Mutations in a minibinder against a Pedobacter UspA domain

The target was a UspA domain-containing protein from Pedobacter.

Target sequence: MNTKKKASTKMILMLTEFSNRDKNATDAALKLAAKLGLNLMLLHAYPITVNAQSNARIENTKYLSEIDRHFDCEKERLLELLKTNYGGVSQPIIKSYSGEGSLSENVCGILEKEDIVMIVMGGRPARDNDYLFCTEIDEILYKTPRPVLIIPEKMGLEI

Starting binder sequence: MIEKVKKIASILFDSEDVEIIEERKKDGIIELEVMTGGKLFRAKMTEDGKPIVIEYFDTLFKKQ

Computed backbone of the complex, before any changes:
């Protein structure tokens, strides 16, 4: 282990589908990380692909290459935001992780390995009842011990 | 819990002037209407404060 000063291990976990719908939530996660002296991890879950006849898993090499490209683009965008908007404030280390399987399974796995203080994700437009109605979001809200910040696409954050 | 919401709002909207305009409890959900930096948003959480949902809208006085 290096003898250099340790960086903070505490992180905000941003759950991304690499969609424009996630942009406001991702920007908010970065702003919170910078202002609170935390790091940022981007998480993407991708589906298990199974051969229908054999039930054998099919290799997801093409998904992994595309996921890496998306992470590289998003990290580059976020680093520019840090440079232009948050120079002179804590500089979060931006990490990425992708995992096969459900989003909730991947989140729980990260929570076992990393010191996550908050989960951030994009939302959906609210219905008349106040809970978000994506099964995936409900699973995260039910299973995690950490606060979940949901930022809808329509939120007009200026970062 | 309310203090956590106020801190999140303060950071997101770059304003230390955070006011809880209204607090309601409905069906196990705590709803807060929060004014910060001249902007109004709604925060929703369970009674234990685990999920925090922030919904933003332009102003209370627009979109009649």
């Amino acid at each position: 282990m290096n003898t250099k000063k340790k960086a903070s291990t505490k992180m905000i976990l941003m759950l991304t589908e690499f969609s424009n719908r996630d942009k406001n939530a991702t920007d908010a996660a970065l702003k919170l990380a910078a202002k609170l002296g935390l790091n940022l991890m981007l998480l993407h879950a991708y589906p298990i692909t199974v051969n229908a006849q054999s039930n054998a898993r099919i290799e997801n090499t093409k998904y992994l290459s595309e996921i890496d490209r998306h992470f590289d683009c998003e990290k580059e965008r976020l680093l520019e935001l840090l440079k232009t908007n948050y120079g002179g404030v804590s500089q979060p280390i931006i990490k990425s992780y992708s995992g096969e399987g459900s989003l909730s399974e991947n989140v729980c796995g990260i929570l076992e390995k990393e010191d996550i203080v908050m989960i951030v994700m994009g939302g959906r437009p609210a219905r008349d009842n106040d809970y978000l109605f994506c099964t995936e979001i409900d699973e995260i809200l039910y299973k995690t011990p950490r606060p979940v910040l949901i930022i809808p696409e329509k939120m007009g954050l200026e970062i | 819990m309310i203090e956590k919401v106020k801190k999140i709002a303060s950071i997101l909207f770059d304003s230390e002037d955070v006011e809880i305009i209204e607090e309601r409890k409905k069906d196990g959900i705590i709803e807060l209407e929060v004014m910060t930096g001249g902007k109004l948003f709604r925060a929703k959480m369970t009674e234990d404060g685990k999920p925090i949902v922030i919904e933003y809208f332009d102003t209370l006085f627009k979109k009649q």

All structures and binding outcomes described here were computed, and none was measured.

Edited by Leu12Arg and Asp14Glu, the binder was predicted to bind far less strongly than the starting design. Leu12, in its first helix, had rested against the target's Ala28 and Leu32, while Asp14, in the following loop, formed salt bridges with the target's Lys31 and Lys35. The variant could not be placed reliably. A charged arginine on a nonpolar patch was a plausible cause, but the two mutations were not separated, and neither was kept.

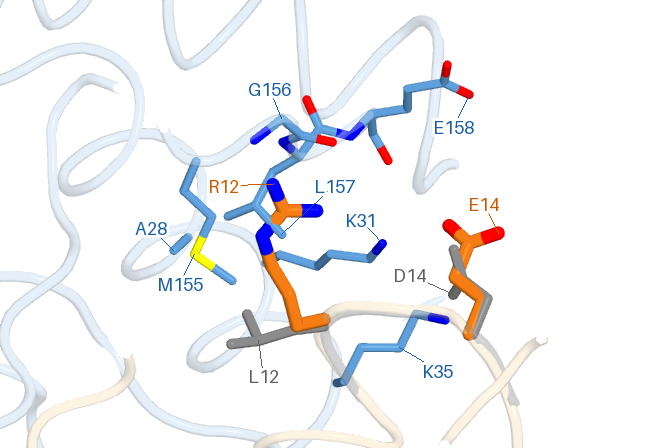
Leu12Arg and Asp14Glu on the earlier pose, near target Ala28, Lys31 and Lys35, with old side chains gray, new ones orange and target residues blue. The close-ups each come from a single predicted structure, whose polar contacts are dashed; the text counts only contacts that most of the models share.

When the binder underwent Ile11Glu, its complex was expected to form less readily than that of the starting design. Ile11, in the same helix, had lain against the target's Leu32, Lys35 and Leu36. With glutamate, no dependable binding arrangement emerged. The site probably favored a hydrocarbon side chain despite the nearby lysine, since burying a carboxylate is costly. Ile11 stayed.

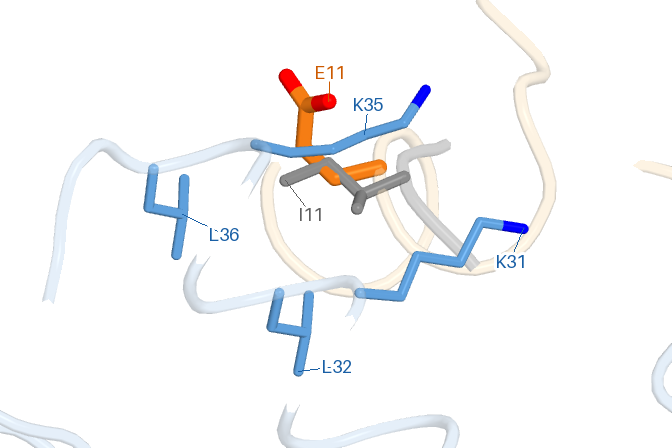
Ile11Glu beside target Lys31, Leu32, Lys35 and Leu36.

The design with Glu16Asp retained about the predicted affinity of the starting binder. Neither acid made lasting contact with the target from this loop position, so shortening the side chain presumably mattered little. The mutation was not adopted.

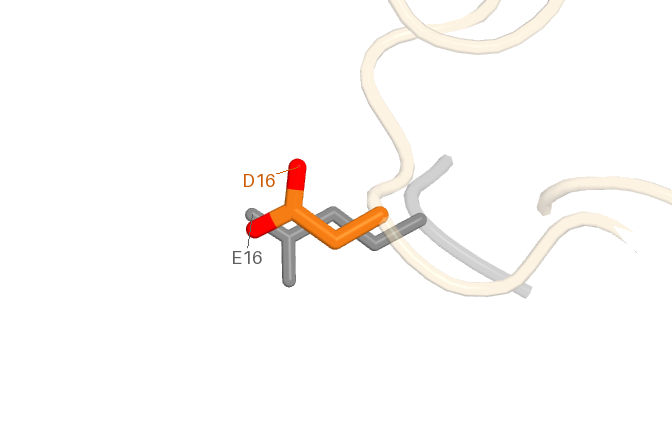
Glu16Asp, with no target residue close enough to be drawn.

Per the model, binding after Lys4Leu moved upward from the starting level. Lys4, in the binder's first helix, had only grazed the target's Pro147, whereas leucine settled against it. A nonpolar side chain likely suited the proline ring better, enough to outweigh the loss of a backbone hydrogen bond between binder Lys50 and target Val148. This became the best design so far.

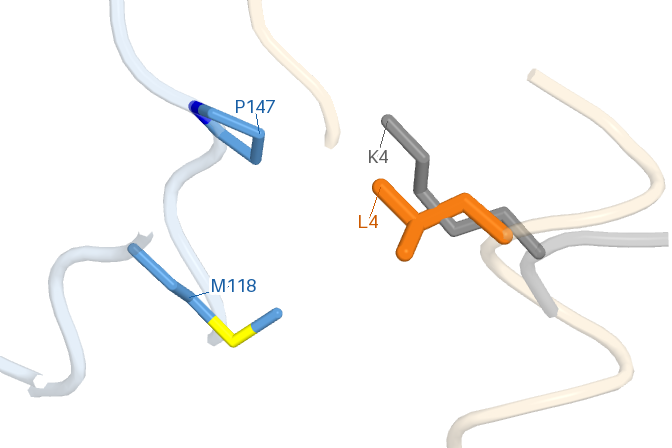
Lys4Leu near target Met118 and Pro147.

With Ile11Leu and Leu12Val in place, predicted binding fell far below that of the best design so far. Leu11 still met the target's Leu32, Lys35 and Leu36, and Val12 kept both the contacts with Ala28 and Leu32 and a hydrogen bond to the backbone of Lys31. Binder Leu4 lost touch with target Pro147, but the contacts hardly explained so large a drop. Side-chain shape may have mattered; valine is also a poorer helix former than leucine. Both mutations were discarded.

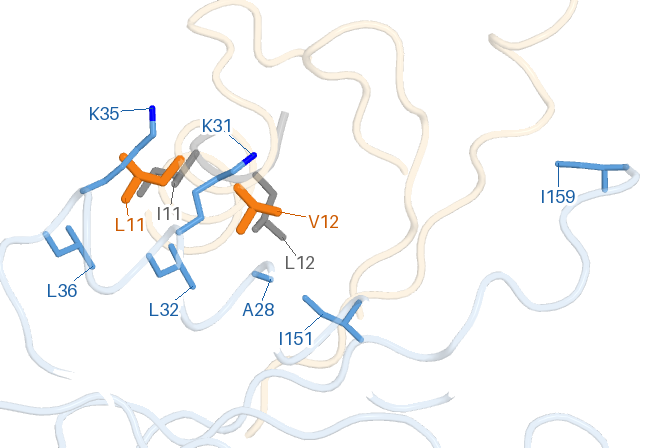
Ile11Leu and Leu12Val near target Ala28, Lys31, Leu32, Lys35 and Leu36.

Once edited by Pro51Leu and Tyr56Met, the binder was predicted to bind more strongly than the best design so far. Both positions lay in its fourth strand, which paired with a target strand. Pro51 had touched only the target's Leu141; in a shifted pose, Leu51 also reached Phe133, Val148 and Ile150, and binder Lys50 regained its backbone bond to Val148. Tyr56 had leaned on the target's Met155 and Leu157, whereas Met56 merely brushed Asn24, Ile151 and Met155. Better filling of the hydrophobic hollow around position 51 was a likely explanation, though neither mutation was tested alone. Both were carried forward.

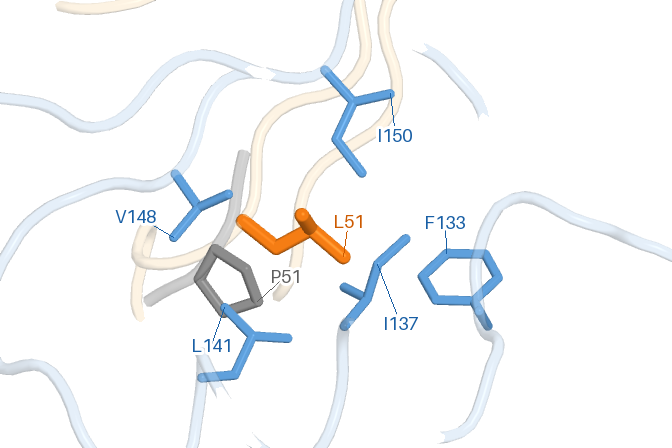
Pro51Leu among target Phe133, Ile137, Leu141, Val148 and Ile150, with the old binder laid onto the new pose.

After Ile52Lys, the complex was expected to form far less readily than with the best design so far. Binder Ile52 had made backbone hydrogen bonds with the target's Val148 and Ile150 while resting its side chain on Leu149. The pose shifted, leaving Lys52 in only glancing contact with Leu141 and Val148, and binder Lys50 lost its bonds to the target backbone at Leu141 and Thr144. A charge beside Leu149 probably disrupted the strand pairing. Ile52 was retained.

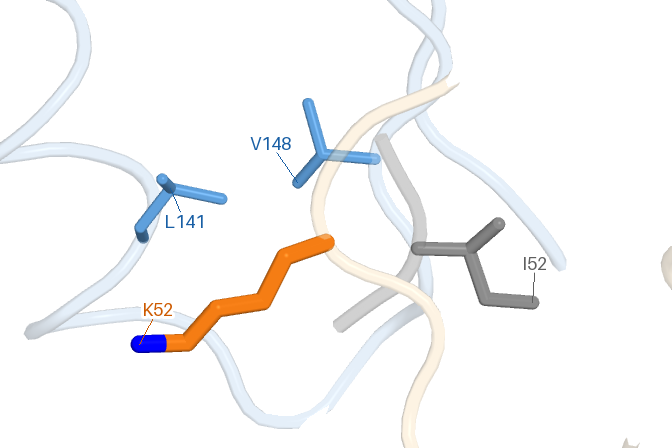
Ile52Lys near target Leu141 and Val148, with the old binder laid onto the new pose.

The design carrying Lys39His had lower predicted affinity than the best design so far. Neither residue, in the binder's third strand, held a steady contact with the target, and the only change elsewhere was an added contact between binder Lys50 and target Leu141. The contacts did not explain the decline, and the mutation was dropped.

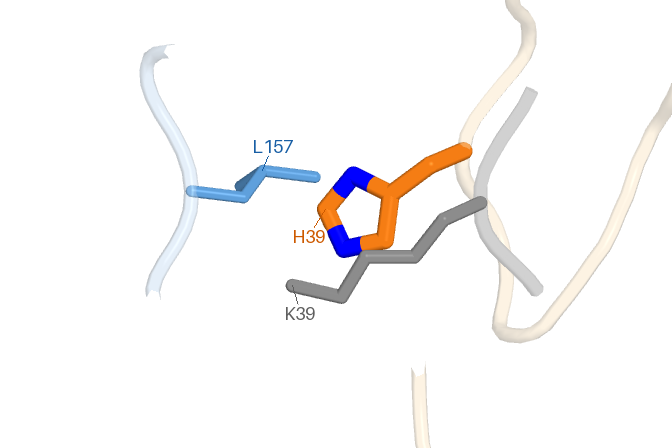
Lys39His with target Leu157.

Modelled binding after Lys39His and Val53Leu moved downward relative to the best design so far. His39 again stayed clear of the target. In the binder's pairing strand, Val53 had touched the target's Ile150 and Pro152, while Leu53 touched Leu132 and Ile150. Since Lys39His had been unfavorable alone, this exchange of hydrophobic neighbors need not have caused the loss. Neither mutation was kept.

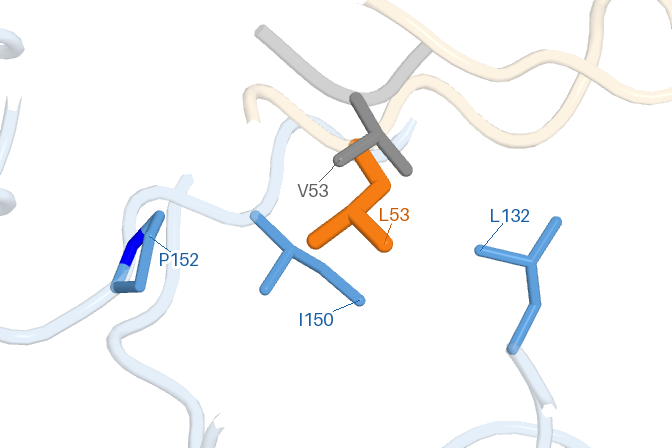
Val53Leu near target Leu132, Ile150 and Pro152.

With only Val53Leu in place, predicted binding stayed about level with the best design so far. Leucine met the target's Ile150 and Pro152 just as valine had, and a few contacts elsewhere came and went. The site seemed to accept either aliphatic residue, which pointed to Lys39His as the liability in the preceding design. Val53 remained.

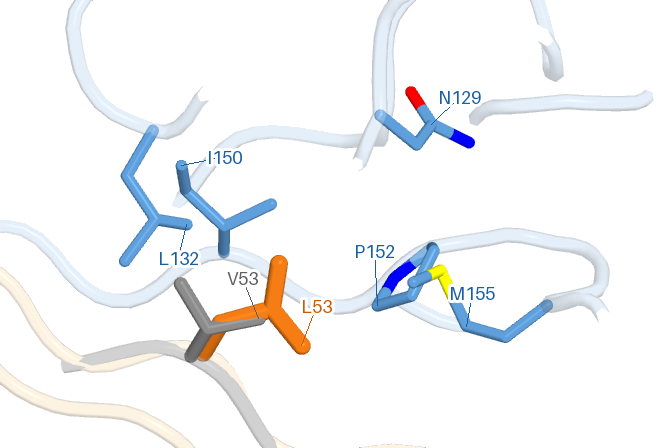
Val53Leu with target Asn129, Leu132, Ile150, Pro152 and Met155.

Edited by Ile2Tyr and Asp58Pro, the binder was predicted to bind more strongly than the best design so far. Neither loop position engaged the target consistently, before or after, although binder Lys50 gained contact with target Leu141. Proline might have stiffened the segment following the pairing strand, but the contacts gave no clear explanation and the mutations were not separated. Both were carried forward.

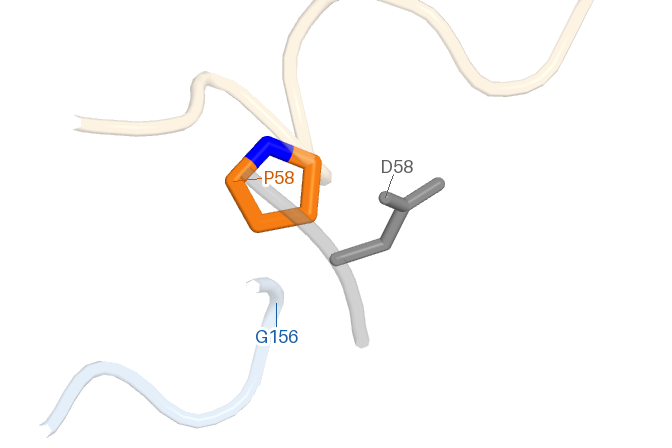
Asp58Pro near target Gly156, with the old binder laid onto the new pose.

When the binder underwent Lys39His and Ile52Lys, its complex was expected to form far less readily than that of the best design so far. His39 had no steady partner. In a shifted pose, Lys52 kept the backbone bond to the target's Val148 but lost Ile150 and Leu149, and binder Ile8 also came away from Leu149. Each mutation had been unfavorable alone, and the size of this loss resembled that of Ile52Lys. Neither was adopted.

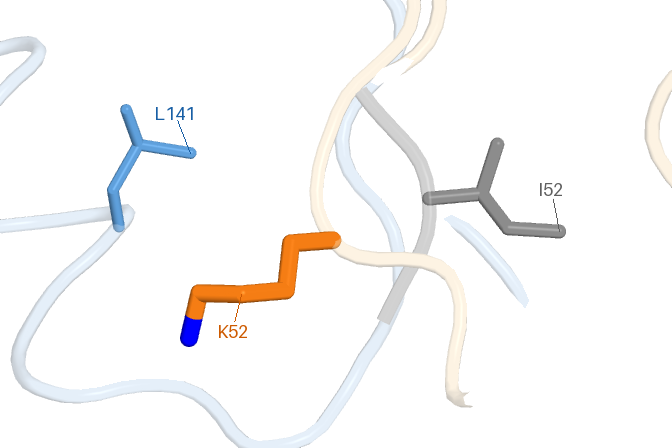
Ile52Lys near target Leu141, with the old binder laid onto the new pose.

The design combining Ile52Lys and Val53Leu had far lower predicted affinity than the best design so far. Lys52 took over the hydrogen bonds that binder Lys50 had made to the target backbone at Leu141 and Thr144. Binder Ile54 now paired with the target's Val148, and Leu53 touched Leu141 and Ile150 instead of valine's Leu132, Ile150 and Pro152. The strand appeared to have slipped by two residues, placing the new lysine in the old one's site. The pair was discarded.

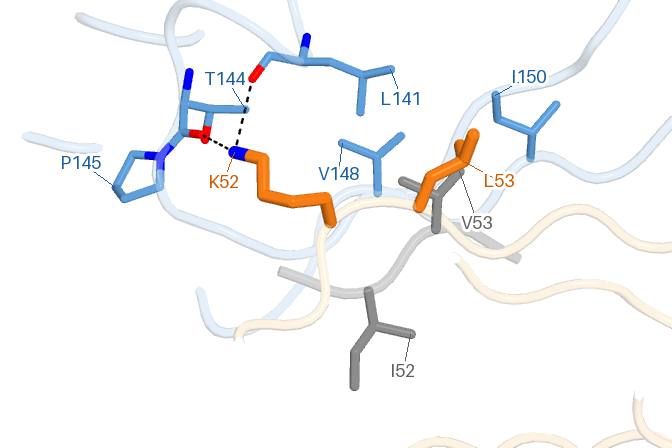
Ile52Lys and Val53Leu near target Leu141, Thr144, Pro145, Val148 and Ile150, with the old binder laid onto the new pose.

Per the model, binding after Lys6Phe and Ile52Lys moved sharply downward from the best design so far. Position 6, in the binder's helix, had no lasting target contact with either side chain. The pose shifted again: Lys52 lost the target's Leu149 and Ile150, and binder Lys50 let go of Leu141 and Thr144. Ile52Lys probably sufficed to explain the loss, and neither mutation was kept.

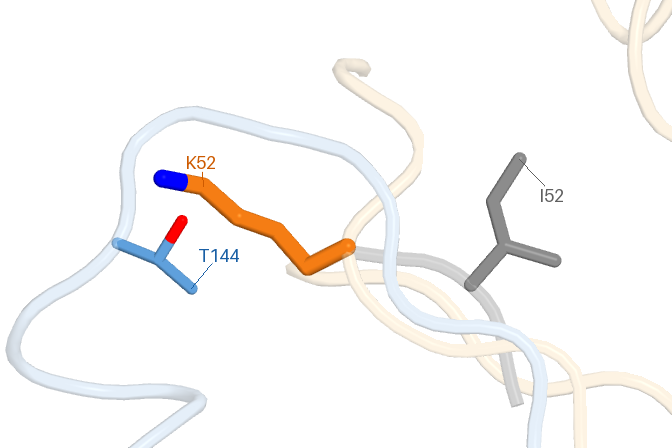
Ile52Lys near target Thr144, with the old binder laid onto the new pose.

With Ile52Lys and Leu60Asp in place, predicted binding fell far below that of the best design so far. Loop position 60 had no steady target partner as leucine or aspartate. Lys52 lay against the target's Leu141 in a displaced pose, without either of isoleucine's backbone bonds, and binder Lys50 lost its pairing with Val148. The added acid evidently did not offset the lysine, and both were dropped.

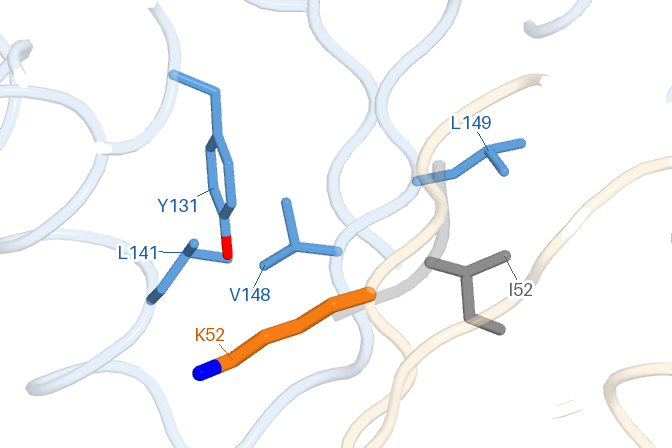
Ile52Lys near target Tyr131, Leu141, Val148 and Leu149.

Once edited by Lys39Asn and Ile52Phe, the binder was predicted to bind less strongly than the best design so far. Asn39 made no steady target contact. Phe52 preserved the backbone bonds to the target's Val148 and Ile150, rested on Leu149 and also reached Pro147. A hydrophobic residue thus seemed to maintain the pairing that lysine disturbed. The decline could have come from the bulkier ring or from replacing Lys39, and neither change was retained.

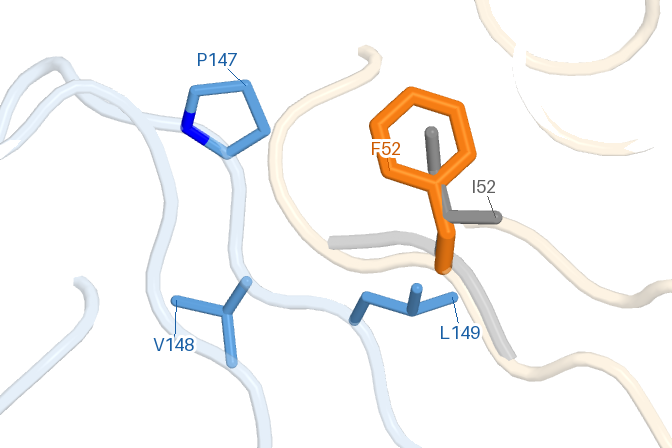
Ile52Phe beside target Pro147, Val148 and Leu149.

When Ile52Lys was tried alone again, now on the binder carrying Tyr2 and Pro58, the complex was expected to form far less readily than with the best design so far. Lys52 left the target's Leu149 and Ile150 and bonded to the backbone of Leu141, which binder Lys50 released, while binder Ile54 paired with Val148. This again suggested a slipped strand, with no second mutation needed. Ile52 stayed.

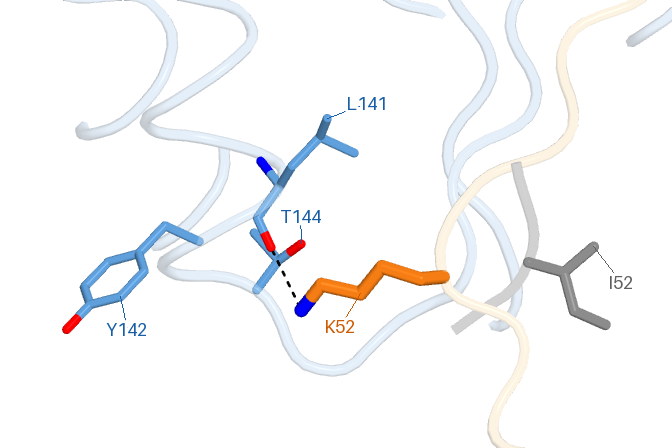
Ile52Lys near target Leu141, Tyr142 and Thr144, with the old binder laid onto the new pose.

The design with Leu51Met and Ile52Met had diminished predicted affinity relative to the best design so far. Leu51 had contacted the target's Leu132, Ile137, Leu141, Val148 and Ile150, of which Met51 kept only Leu141 and Ile150. Met52 preserved isoleucine's backbone bonds and its contact with Leu149. Flexible, unbranched methionine may have filled the hollow less well, though the effects of the two mutations could not be separated. Neither was adopted.

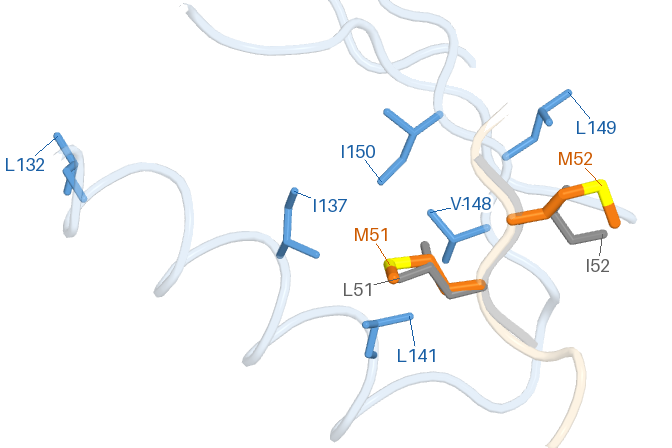
Leu51Met and Ile52Met among target Leu132, Ile137, Leu141, Val148, Leu149 and Ile150.

The best design overall carried Ile2Tyr, Lys4Leu, Pro51Leu, Tyr56Met and Asp58Pro. It had a confidently modelled interface and was predicted to bind far more strongly than the starting binder.

Final binder sequence: MYELVKKIASILFDSEDVEIIEERKKDGIIELEVMTGGKLFRAKMTEDGKLIVIEMFPTLFKKQ

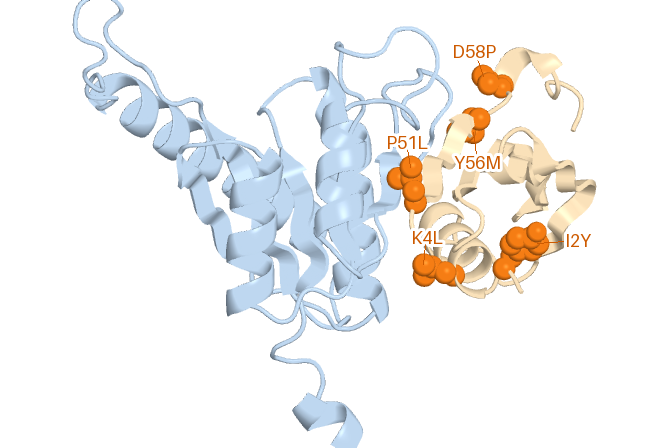
The final complex, with the target pale blue, the binder pale orange and side chains differing from the start as orange spheres.

The predictions favored a binder strand paired with the target's Val148 and Ile150 and lined with hydrophobic side chains: leucine at 51 for the hollow around Ile137 and Leu141, isoleucine at 52 and 54 over Leu149, and valine or leucine at 53. Just before that strand, binder Lys50 bonded to the target backbone at Leu141 and Thr144. In the binder's helix, the favored pattern was leucine at 4 against target Pro147, Ile8 against Met118 and Leu149, and Ile11 and Leu12 against the target helix bearing Leu32. Charge sat at the margins, with binder Asp14 pairing with target Lys31 and binder Lys44 with target Asp130.

The predictions most consistently disfavored lysine at binder position 52. They also argued against glutamate at 11, histidine in place of Lys39, and the paired replacements Leu12Arg with Asp14Glu, Ile11Leu with Leu12Val, Lys39Asn with Ile52Phe, and Leu51Met with Ile52Met. At the core of this interface, they favored side chains that were both nonpolar and well matched in shape.